Fitting a nanobody to a DUF86 domain-containing protein

A protein surface that mixes aromatic rings with charged groups poses a chemical problem. Covering the rings is generally favorable, but any charge or polar group buried along with them needs a partner to replace the water it loses. The site on this DUF86 domain-containing protein from Caudoviricetes was such a surface, with tyrosines and a tryptophan set among aspartates, a glutamate and an arginine.

Target sequence: MNNQEIAEIIEKAHDVMVERGRTTGELIDPDTCKVCLLGAIGVAGIGEEELKKTHYDEFYAGGKLRPVVKELVKDLPDAKLQAMSWGRLREYLDHTDLYDFNDNYADTWDVLDLFKRTANRLKDAA

Starting binder, a 120-residue nanobody: EVQLLESGGGEVQPGGSLRLSCAASGFTISDYYMSWYRQAPGKQREWVSEIRVGGEILYAESVKGRFTISRDNAKNTLYLQMSSLRAEDTAVYYCAKRPPHRSKEPSIHWGQGTLVTVKP

Structure prediction before any mutation:
């Protein structure tokens, strides 16, 4: 998966979250259809039905969405990272850090800002 | 009852070795990200090493090549073998449990810590 493909998934995820709203604690709220950070990425990258079947599997090492996860963690805000990572290097951050950011360290604007910054960085590097 | 009980800390000369142990109860360590952290006096707690579900092993750059993390699933125990110890390794060392997925439990659970002192 190249930088352009990753950026397109993130841009779609941004739009999914704008359209549906943001949730915490789960990928997709079954009652409201709101999405968290990873839920938006999943809907955009593999589709809602596949995301419901696979849950978190595609975000792990070897998963289809792991390249997207690795790019997003690079852009997590420094101001929050000390409390989140406890000194782990950014290259070792994974999907667990992204859902922790969404649930415990971010509001909707923070997540959408992360999406925009990461997508823009990848398009600039393409 | 989730408990993490560290042991094996002590005083050692530069260049020496220690093995830290973390006996875990109330959960199965192979199901979680298991980590070592350390906190030197007057400093923030910092990550040292982690072993993940499936066995992926990670180290902070400052300890790579000198420290080895391992686990014994039959004993439900996490280890940190420390060698080539330096004065800057002096700290309280904490065992930590992190879930590999979303859960209702805290994002990190800490042990009580064990003190490692490397004499100048």
């Amino acid at each position: 998966m190249n930088n352009q493909e990753i950026a397109e998934i993130i841009e779609k995820a941004h739009d999914v979250m704008v359209e549906r709203g943001r949730t915490t604690g789960e990928l997709i709220d079954p009652d409201t259809c709101k999405v968290c950070l990873l839920g938006a990425i999943g809907v955009a990258g593999i589709g809602e039905e596949e995301l419901k079947k696979t849950h978190y599997d595609e975000f792990y090492a070897g998963g289809k969405l792991r390249p997207v996860v690795k790019e997003l963690v690079k852009d997590l805000p420094d101001a929050k990272l000390q409390a989140m990572s406890w000194g782990r290097l950014r290259e070792y951050l994974d999907h667990t850090d992204l859902y922790d950011f969404n649930d415990n360290y971010a509001d909707t604007w923070d997540v959408l800002d992360l999406f925009k910054r990461t997508a823009n960085r990848l398009k600039d590097a393409a | 009852e989730v408990q993490l009980l560290e042991s094996g800390g002590g005083e050692v000369q530069p260049g020496g070795s220690l093995r830290l142990s973390c006996a875990a109860s109330g959960f199965t360590i192979s199901d979680y990200y298991m980590s070592w952290y350390r906190q030197a006096p007057g400093k923030q707690r910092e990550w040292v090493s982690e072993i993940r579900v499936g066995g992926e092993i990670l180290y902070a750059e400052s300890v790579k090549g000198r420290f080895t993390i391992s686990r014994d699933n039959a004993k439900n125990t996490l280890y940190l073998q420390m060698s080539s110890l330096r004065a800057e390794d002096t700290a309280v060392y904490y065992c930590a449990k992190r879930p590999p997925h979303r859960s209702k439990e805290p994002s990190i659970h800490w042990g009580q810590g064990t003190l490692v002192t490397v004499k100048p």

Each mutant was made from the best design so far and compared with it. All structures and outcomes here were predicted by computation, and none was tested at the bench. Residues are numbered sequentially along each chain, including the nanobody's binding loops, CDR1 to CDR3.

1. Carrying S107Y, the binder was predicted to bind worse than the starting design. Ser107, in its CDR3, had only grazed target Asp100. The mutant could not be placed reliably on the target, so the tyrosine's contacts were unknown. The larger side chain may have been hard to accommodate in the loop as it then stood.

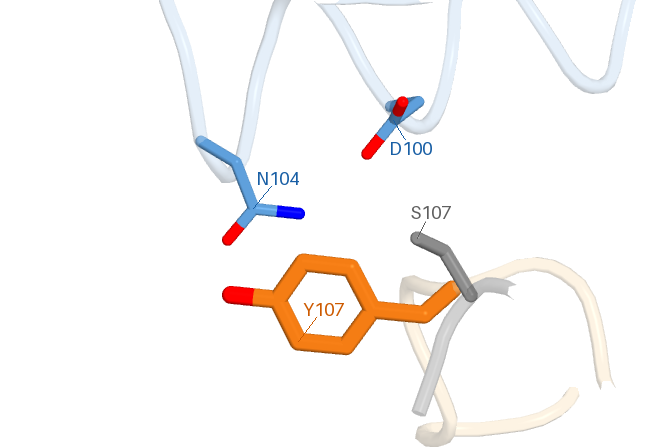
The S107Y swap near target Asp100 and Asn104, with the old side chain gray, the new one orange and target residues blue. These views use one predicted model apiece and draw its polar contacts as dashes; the discussion ignores those that don't recur across predictions.

2. The R52S mutant showed greatly reduced predicted binding. In the binder's CDR2, Arg52 had formed a salt bridge with target Asp94 and a hydrogen bond to the backbone of target Tyr92. No dependable complex emerged for the mutant, but a short, neutral serine could not supply the charge and probably lacked the reach.

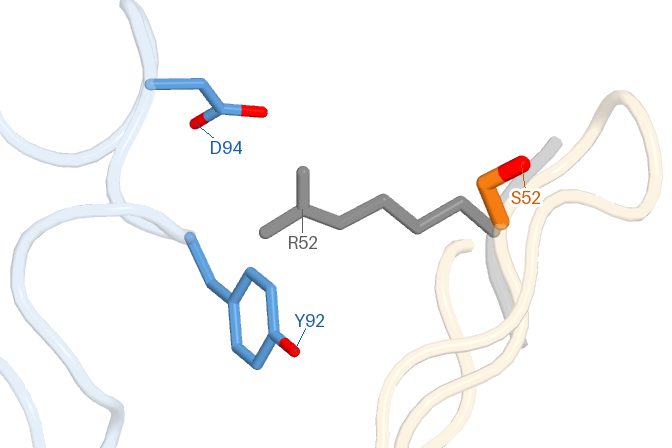
R52S beside target Tyr92 and Asp94, with the mutant overlaid on the earlier complex.

3. According to the prediction, the R102W mutant bound far worse than the best design so far. Binder Arg102 had rested against target Gly25, Glu26, Cys36, Tyr99 and Asp103, with a salt bridge to Asp103, a hydrogen bond to Tyr56 and a backbone hydrogen bond to Tyr99. The mutant's placement was uncertain, and its broad, rigid indole may have fitted this part of the site poorly.

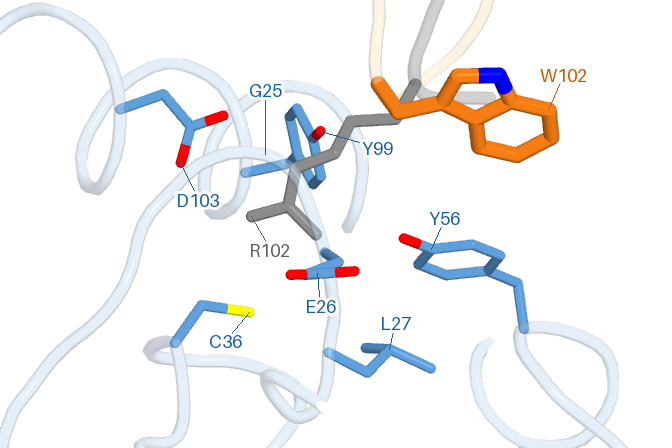
R102W among target residues including Glu26, Tyr56, Tyr99 and Asp103.

4. With P100L, the binder was expected to bind about as well as the best design so far. The backbone of binder Pro100 had hydrogen-bonded to target His95, whereas that of Leu100 bonded to target Tyr99. Binder Arg98 gained a salt bridge to target Asp97, and binder Arg102 a hydrogen bond to the backbone of target Glu26. These additions brought no clear advantage, and proline was retained.

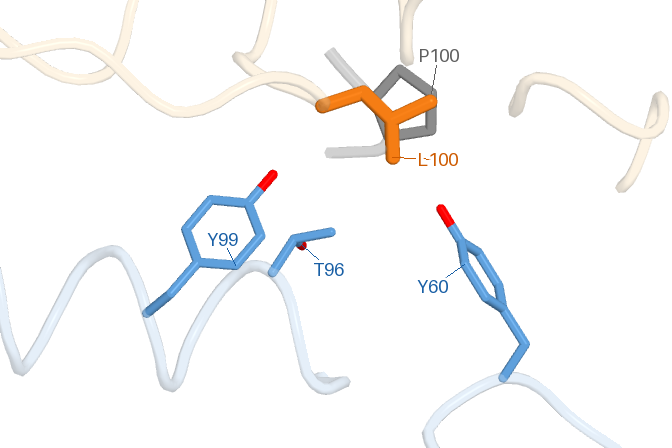
P100L with target Tyr60, Thr96 and Tyr99.

5. The R98Q mutant showed reduced binding in the prediction. Binder Arg98 had hydrogen-bonded to target Thr96 while lying near the like charge of target Arg88. A neutral glutamine should have eased that repulsion, yet it gave no trustworthy structure. The arginine's reach and hydrogen bonding apparently outweighed the cost of its positive neighbor.

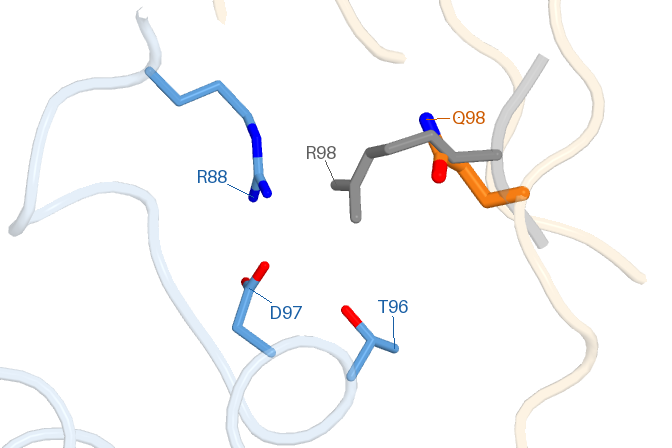
R98Q with target Arg88, Thr96 and Asp97.

6. By computation, the E50L mutant bound far worse than the best design so far. Glu50, in the binder's CDR2, had made only marginal contact with target Arg88, and the leucine could not be located with confidence, so contacts alone did not explain the loss. One possibility was that the carboxylate offset the positive charge where target Arg88 approached binder Arg52 and Arg98.

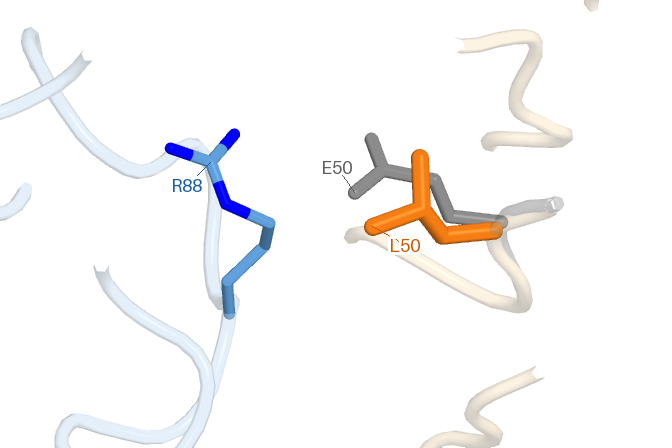
E50L near target Arg88, with the mutant superimposed on the earlier complex.

7. Carrying Y33F/Y59R/P100M, the binder was predicted to bind far worse than the best design so far. Its Tyr33 had hydrogen-bonded to target Asp94 and leaned on Thr96, its Tyr59 had brushed target Tyr92, and its Pro100 had made a backbone hydrogen bond to target His95. The new arrangement was unresolved. Losing the Tyr33 hydroxyl was a plausible cause, but this mutant could not separate the swaps.

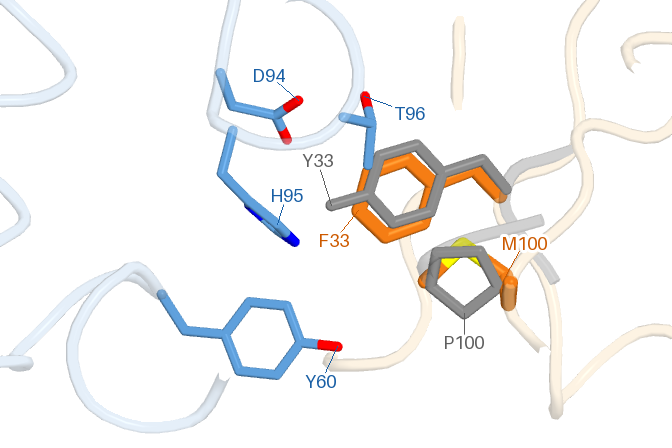
P100M and Y33F overlaid on the earlier complex, with target Tyr60, Asp94, His95 and Thr96.

8. The P100N mutant showed essentially unchanged predicted binding. Binder Asn100 lacked proline's backbone bond to target His95 and only skimmed target Tyr99. Binder His101 exchanged its backbone bond to Tyr99 for contact with target Tyr56, while binder Arg102 lost its packing against target Gly25 and Glu26. Binder Tyr33 settled against target Asp94, and binder Arg98 gained a salt bridge to target Asp97. Gains and losses seemed to cancel, and the swap was not kept.

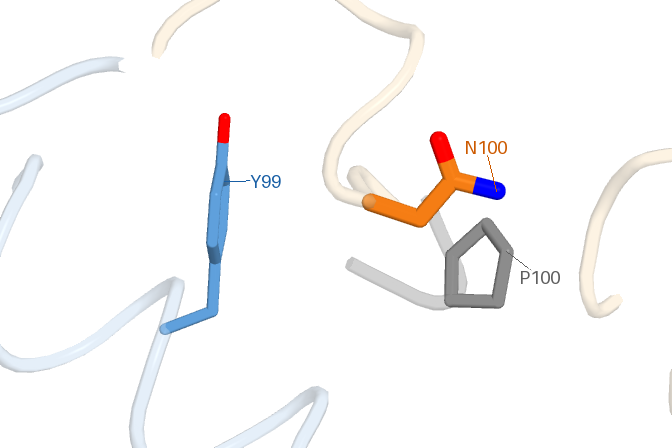
P100N beside target Tyr99, with the old binder superimposed on the new complex.

9. According to the prediction, the E50D mutant bound far worse than the best design so far. Aspartate kept the charge of binder Glu50 on a side chain one methylene shorter, yet no reliable complex was obtained. Glutamate's slight contact with target Arg88 again explained little. Taken with E50L, the result suggested that the exact position of the carboxylate mattered.

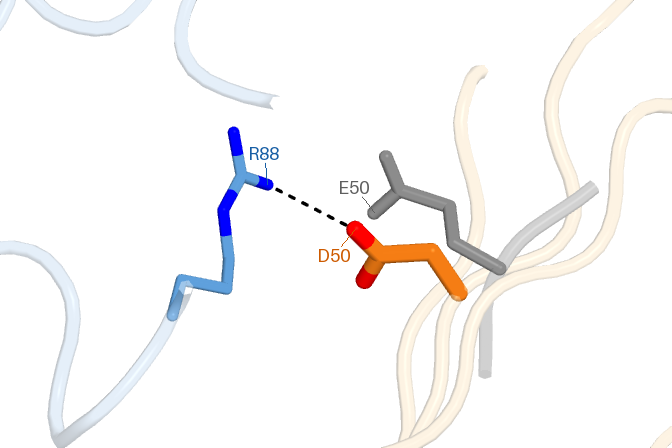
E50D beside target Arg88.

10. With L58Q/R98N/S107N, the binder was expected to bind far worse than the best design so far. Its Leu58 had lain against target Tyr92, its Arg98 had bonded to target Thr96, and its Ser107 had lightly touched target Asp100. Where the new amides would sit was unclear. Both a nonpolar contact and the arginine's reach were probably sacrificed, although their shares of the loss were unknown.

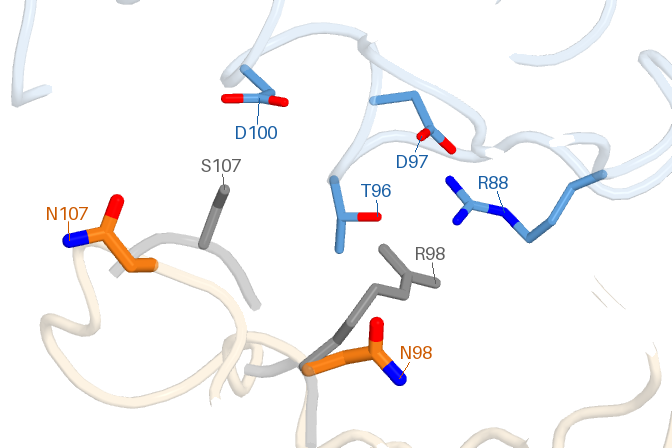
R98N and S107N overlaid on the earlier complex, with target Arg88, Thr96, Asp97 and Asp100.

11. The Y33E/L58F/R102I mutant showed sharply reduced computed binding, and its orientation on the target was uncertain. Glutamate replaced binder Tyr33, a hydrogen-bond partner of target Asp94, with a charge likely to repel it. Phenylalanine added bulk where binder Leu58 had met target Tyr92, and isoleucine could not reproduce the side-chain bonds of binder Arg102 to target Tyr56 and Asp103. Any of these could have contributed.

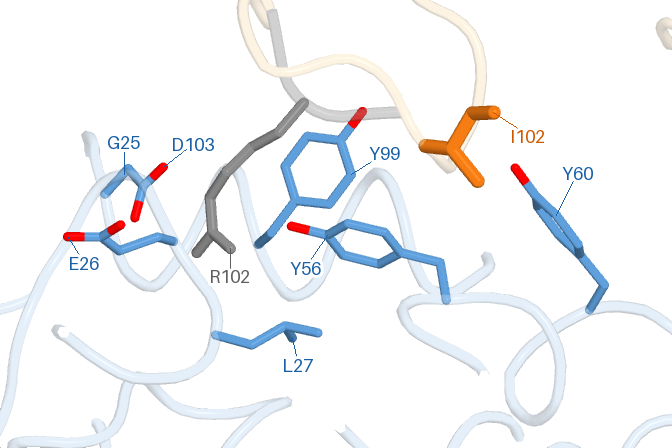
R102I overlaid on the earlier complex, among target residues including Glu26, Tyr56, Tyr99 and Asp103.

12. In the prediction, the Y33F mutant bound worse than the best design so far. The swap kept the CDR1 ring that had rested on target Thr96 and removed only the hydroxyl that had bonded to target Asp94. Although the new contacts could not be established, so small a chemical change pointed to a real contribution from that hydrogen bond.

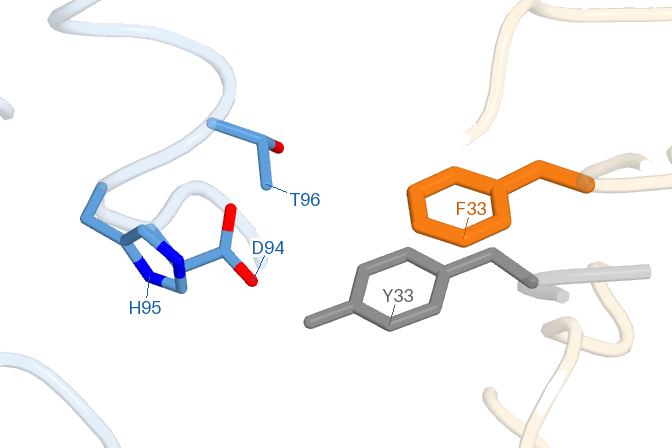
Y33F with target Asp94, His95 and Thr96.

13. Carrying Y33S/R98E/P100Y, the binder was predicted to bind far worse than the best design so far. Its Tyr33, Arg98 and Pro100 had hydrogen-bonded to target Asp94, Thr96 and His95, respectively, so the swaps all faced one short stretch. No convincing complex resulted. Loss of a ring, charge reversal near target aspartates and added bulk were all possible causes.

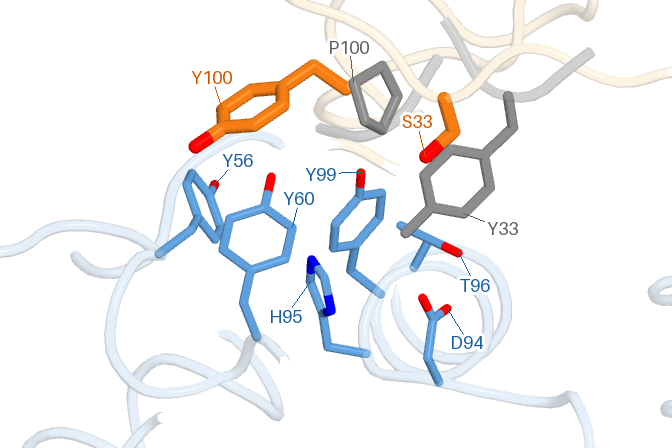
P100Y and Y33S with target Tyr56, Tyr60, Asp94, His95, Thr96 and Tyr99.

14. The P99L mutant showed improved predicted binding and became the best design so far. Like the proline before it, binder Leu99 made only glancing contact with target Thr96 and Tyr99. Nearby, binder Pro100 came to rest on target Tyr60, while binder Arg102 lost a side-chain hydrogen bond to target Tyr56. The leucine's own contacts did not explain the gain, which may have come from a shift in CDR3.

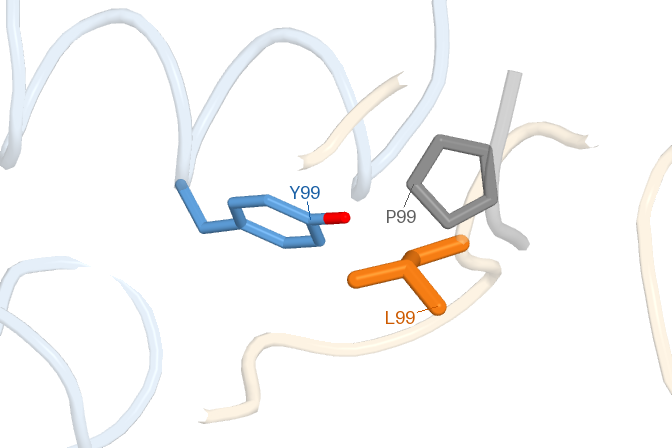
P99L beside target Tyr99.

15. According to the prediction, the R98D mutant bound far worse than its Leu99 parent. Binder Arg98 had bonded to target Thr96, and the aspartate's contacts could not be assigned. An acid might have attracted target Arg88, but this one was much shorter than arginine and may also have been repelled by target Asp97. As with glutamine, removing the like charge did not help.

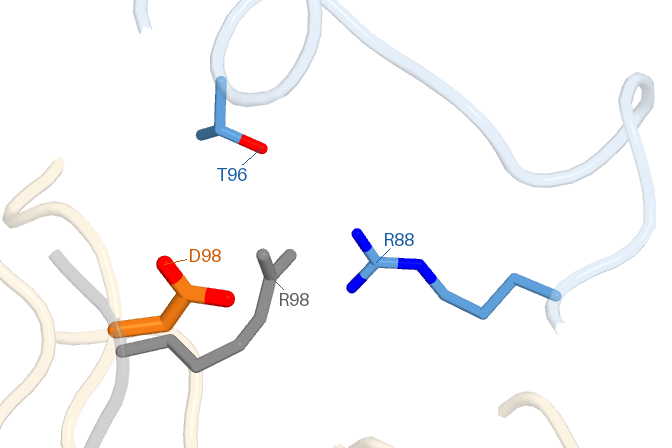
R98D with target Arg88 and Thr96.

16. With L99P/R102P/S107Y, the binder was predicted to bind far better than the best design so far, and all three swaps were kept. Its restored Pro99 made a backbone hydrogen bond to target Tyr99, which Leu99 had only grazed. Binder Pro102 preserved the arginine's contacts in the parent, against target Gly25, Tyr56 and Tyr99, including a backbone bond to Tyr56, and also met Glu26 and Leu38. Binder Tyr107 lay against target Tyr99 and Asp100, where the parent's serine had held no steady contact. Binder Ser103 gained a backbone-to-backbone hydrogen bond with target Gly25, and binder Ile108 reached target Trp86. Because S107Y alone had been unfavorable, the compact, rigid Pro102 may have shaped a loop that accommodated the tyrosine, but R102P was never examined alone.

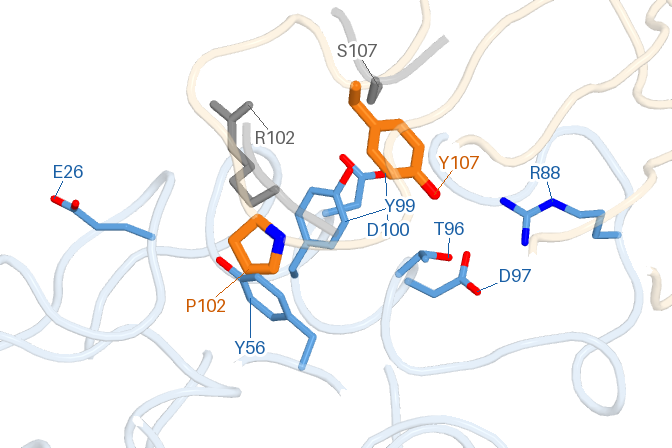
R102P and S107Y among target residues including Glu26, Tyr56, Tyr99 and Asp100.

17. The R52Y mutant showed greatly reduced predicted binding relative to this new parent. Binder Arg52 had still paired with target Asp94 and bonded to the backbone of target Tyr92, whereas the mutant had no well-defined placement. Since both a small and a large neutral replacement fared poorly, the charge and hydrogen bonding of the guanidinium group were probably what counted.

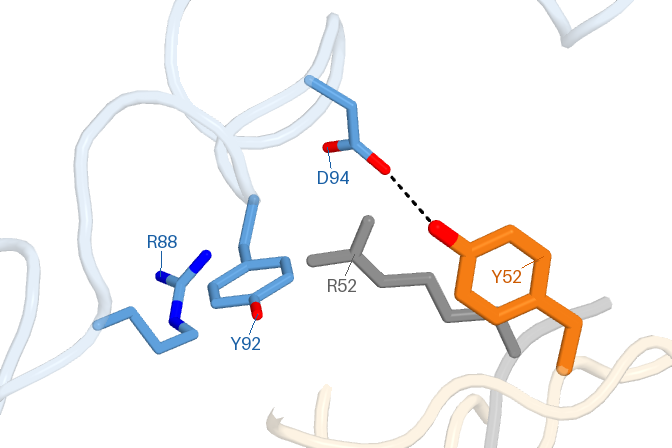
R52Y with target Arg88, Tyr92 and Asp94.

The best design overall was mutant 16. With Pro99 restored, it differed from the start only by R102P/S107Y. It was predicted to bind far better than the start, and its interface was modelled with moderate confidence.

Final sequence: EVQLLESGGGEVQPGGSLRLSCAASGFTISDYYMSWYRQAPGKQREWVSEIRVGGEILYAESVKGRFTISRDNAKNTLYLQMSSLRAEDTAVYYCAKRPPHPSKEPYIHWGQGTLVTVKP

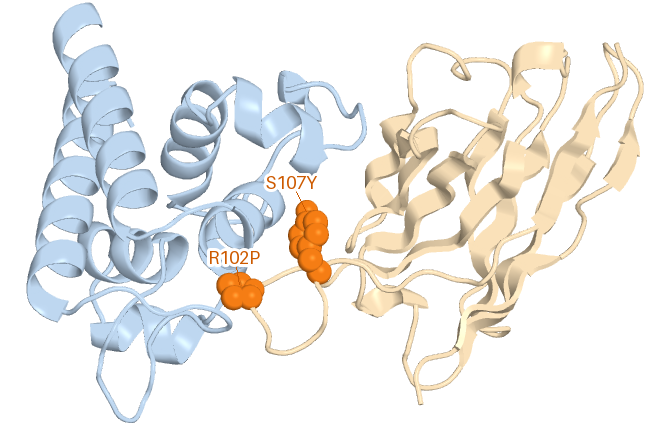
The final complex, with the target pale blue, the binder pale orange and the side chains changed by R102P/S107Y as orange spheres.

Overall, the predictions favored a binder that matched the target's polar groups closely and covered the rings around them. The polar positions called for Tyr33 with its hydroxyl and Arg52 with its charge, both facing target Asp94, together with Arg98 toward target Thr96 and a full-length Glu50 near target Arg88. Binder Tyr37, Arg45, Trp47, Ile108 and Trp110 surrounded target Trp86, while binder Trp47 and Leu58 covered target Tyr92, though none of these positions was varied alone. In CDR3, the predictions favored compact Pro102 and aromatic Tyr107 as a pair, both against target Tyr99, while binder position 100 tolerated leucine or asparagine. The swaps to avoid were those that removed the Tyr33 hydroxyl, shortened or neutralized Glu50, replaced Arg52 or Arg98, put tryptophan at position 102, or introduced Tyr107 by itself.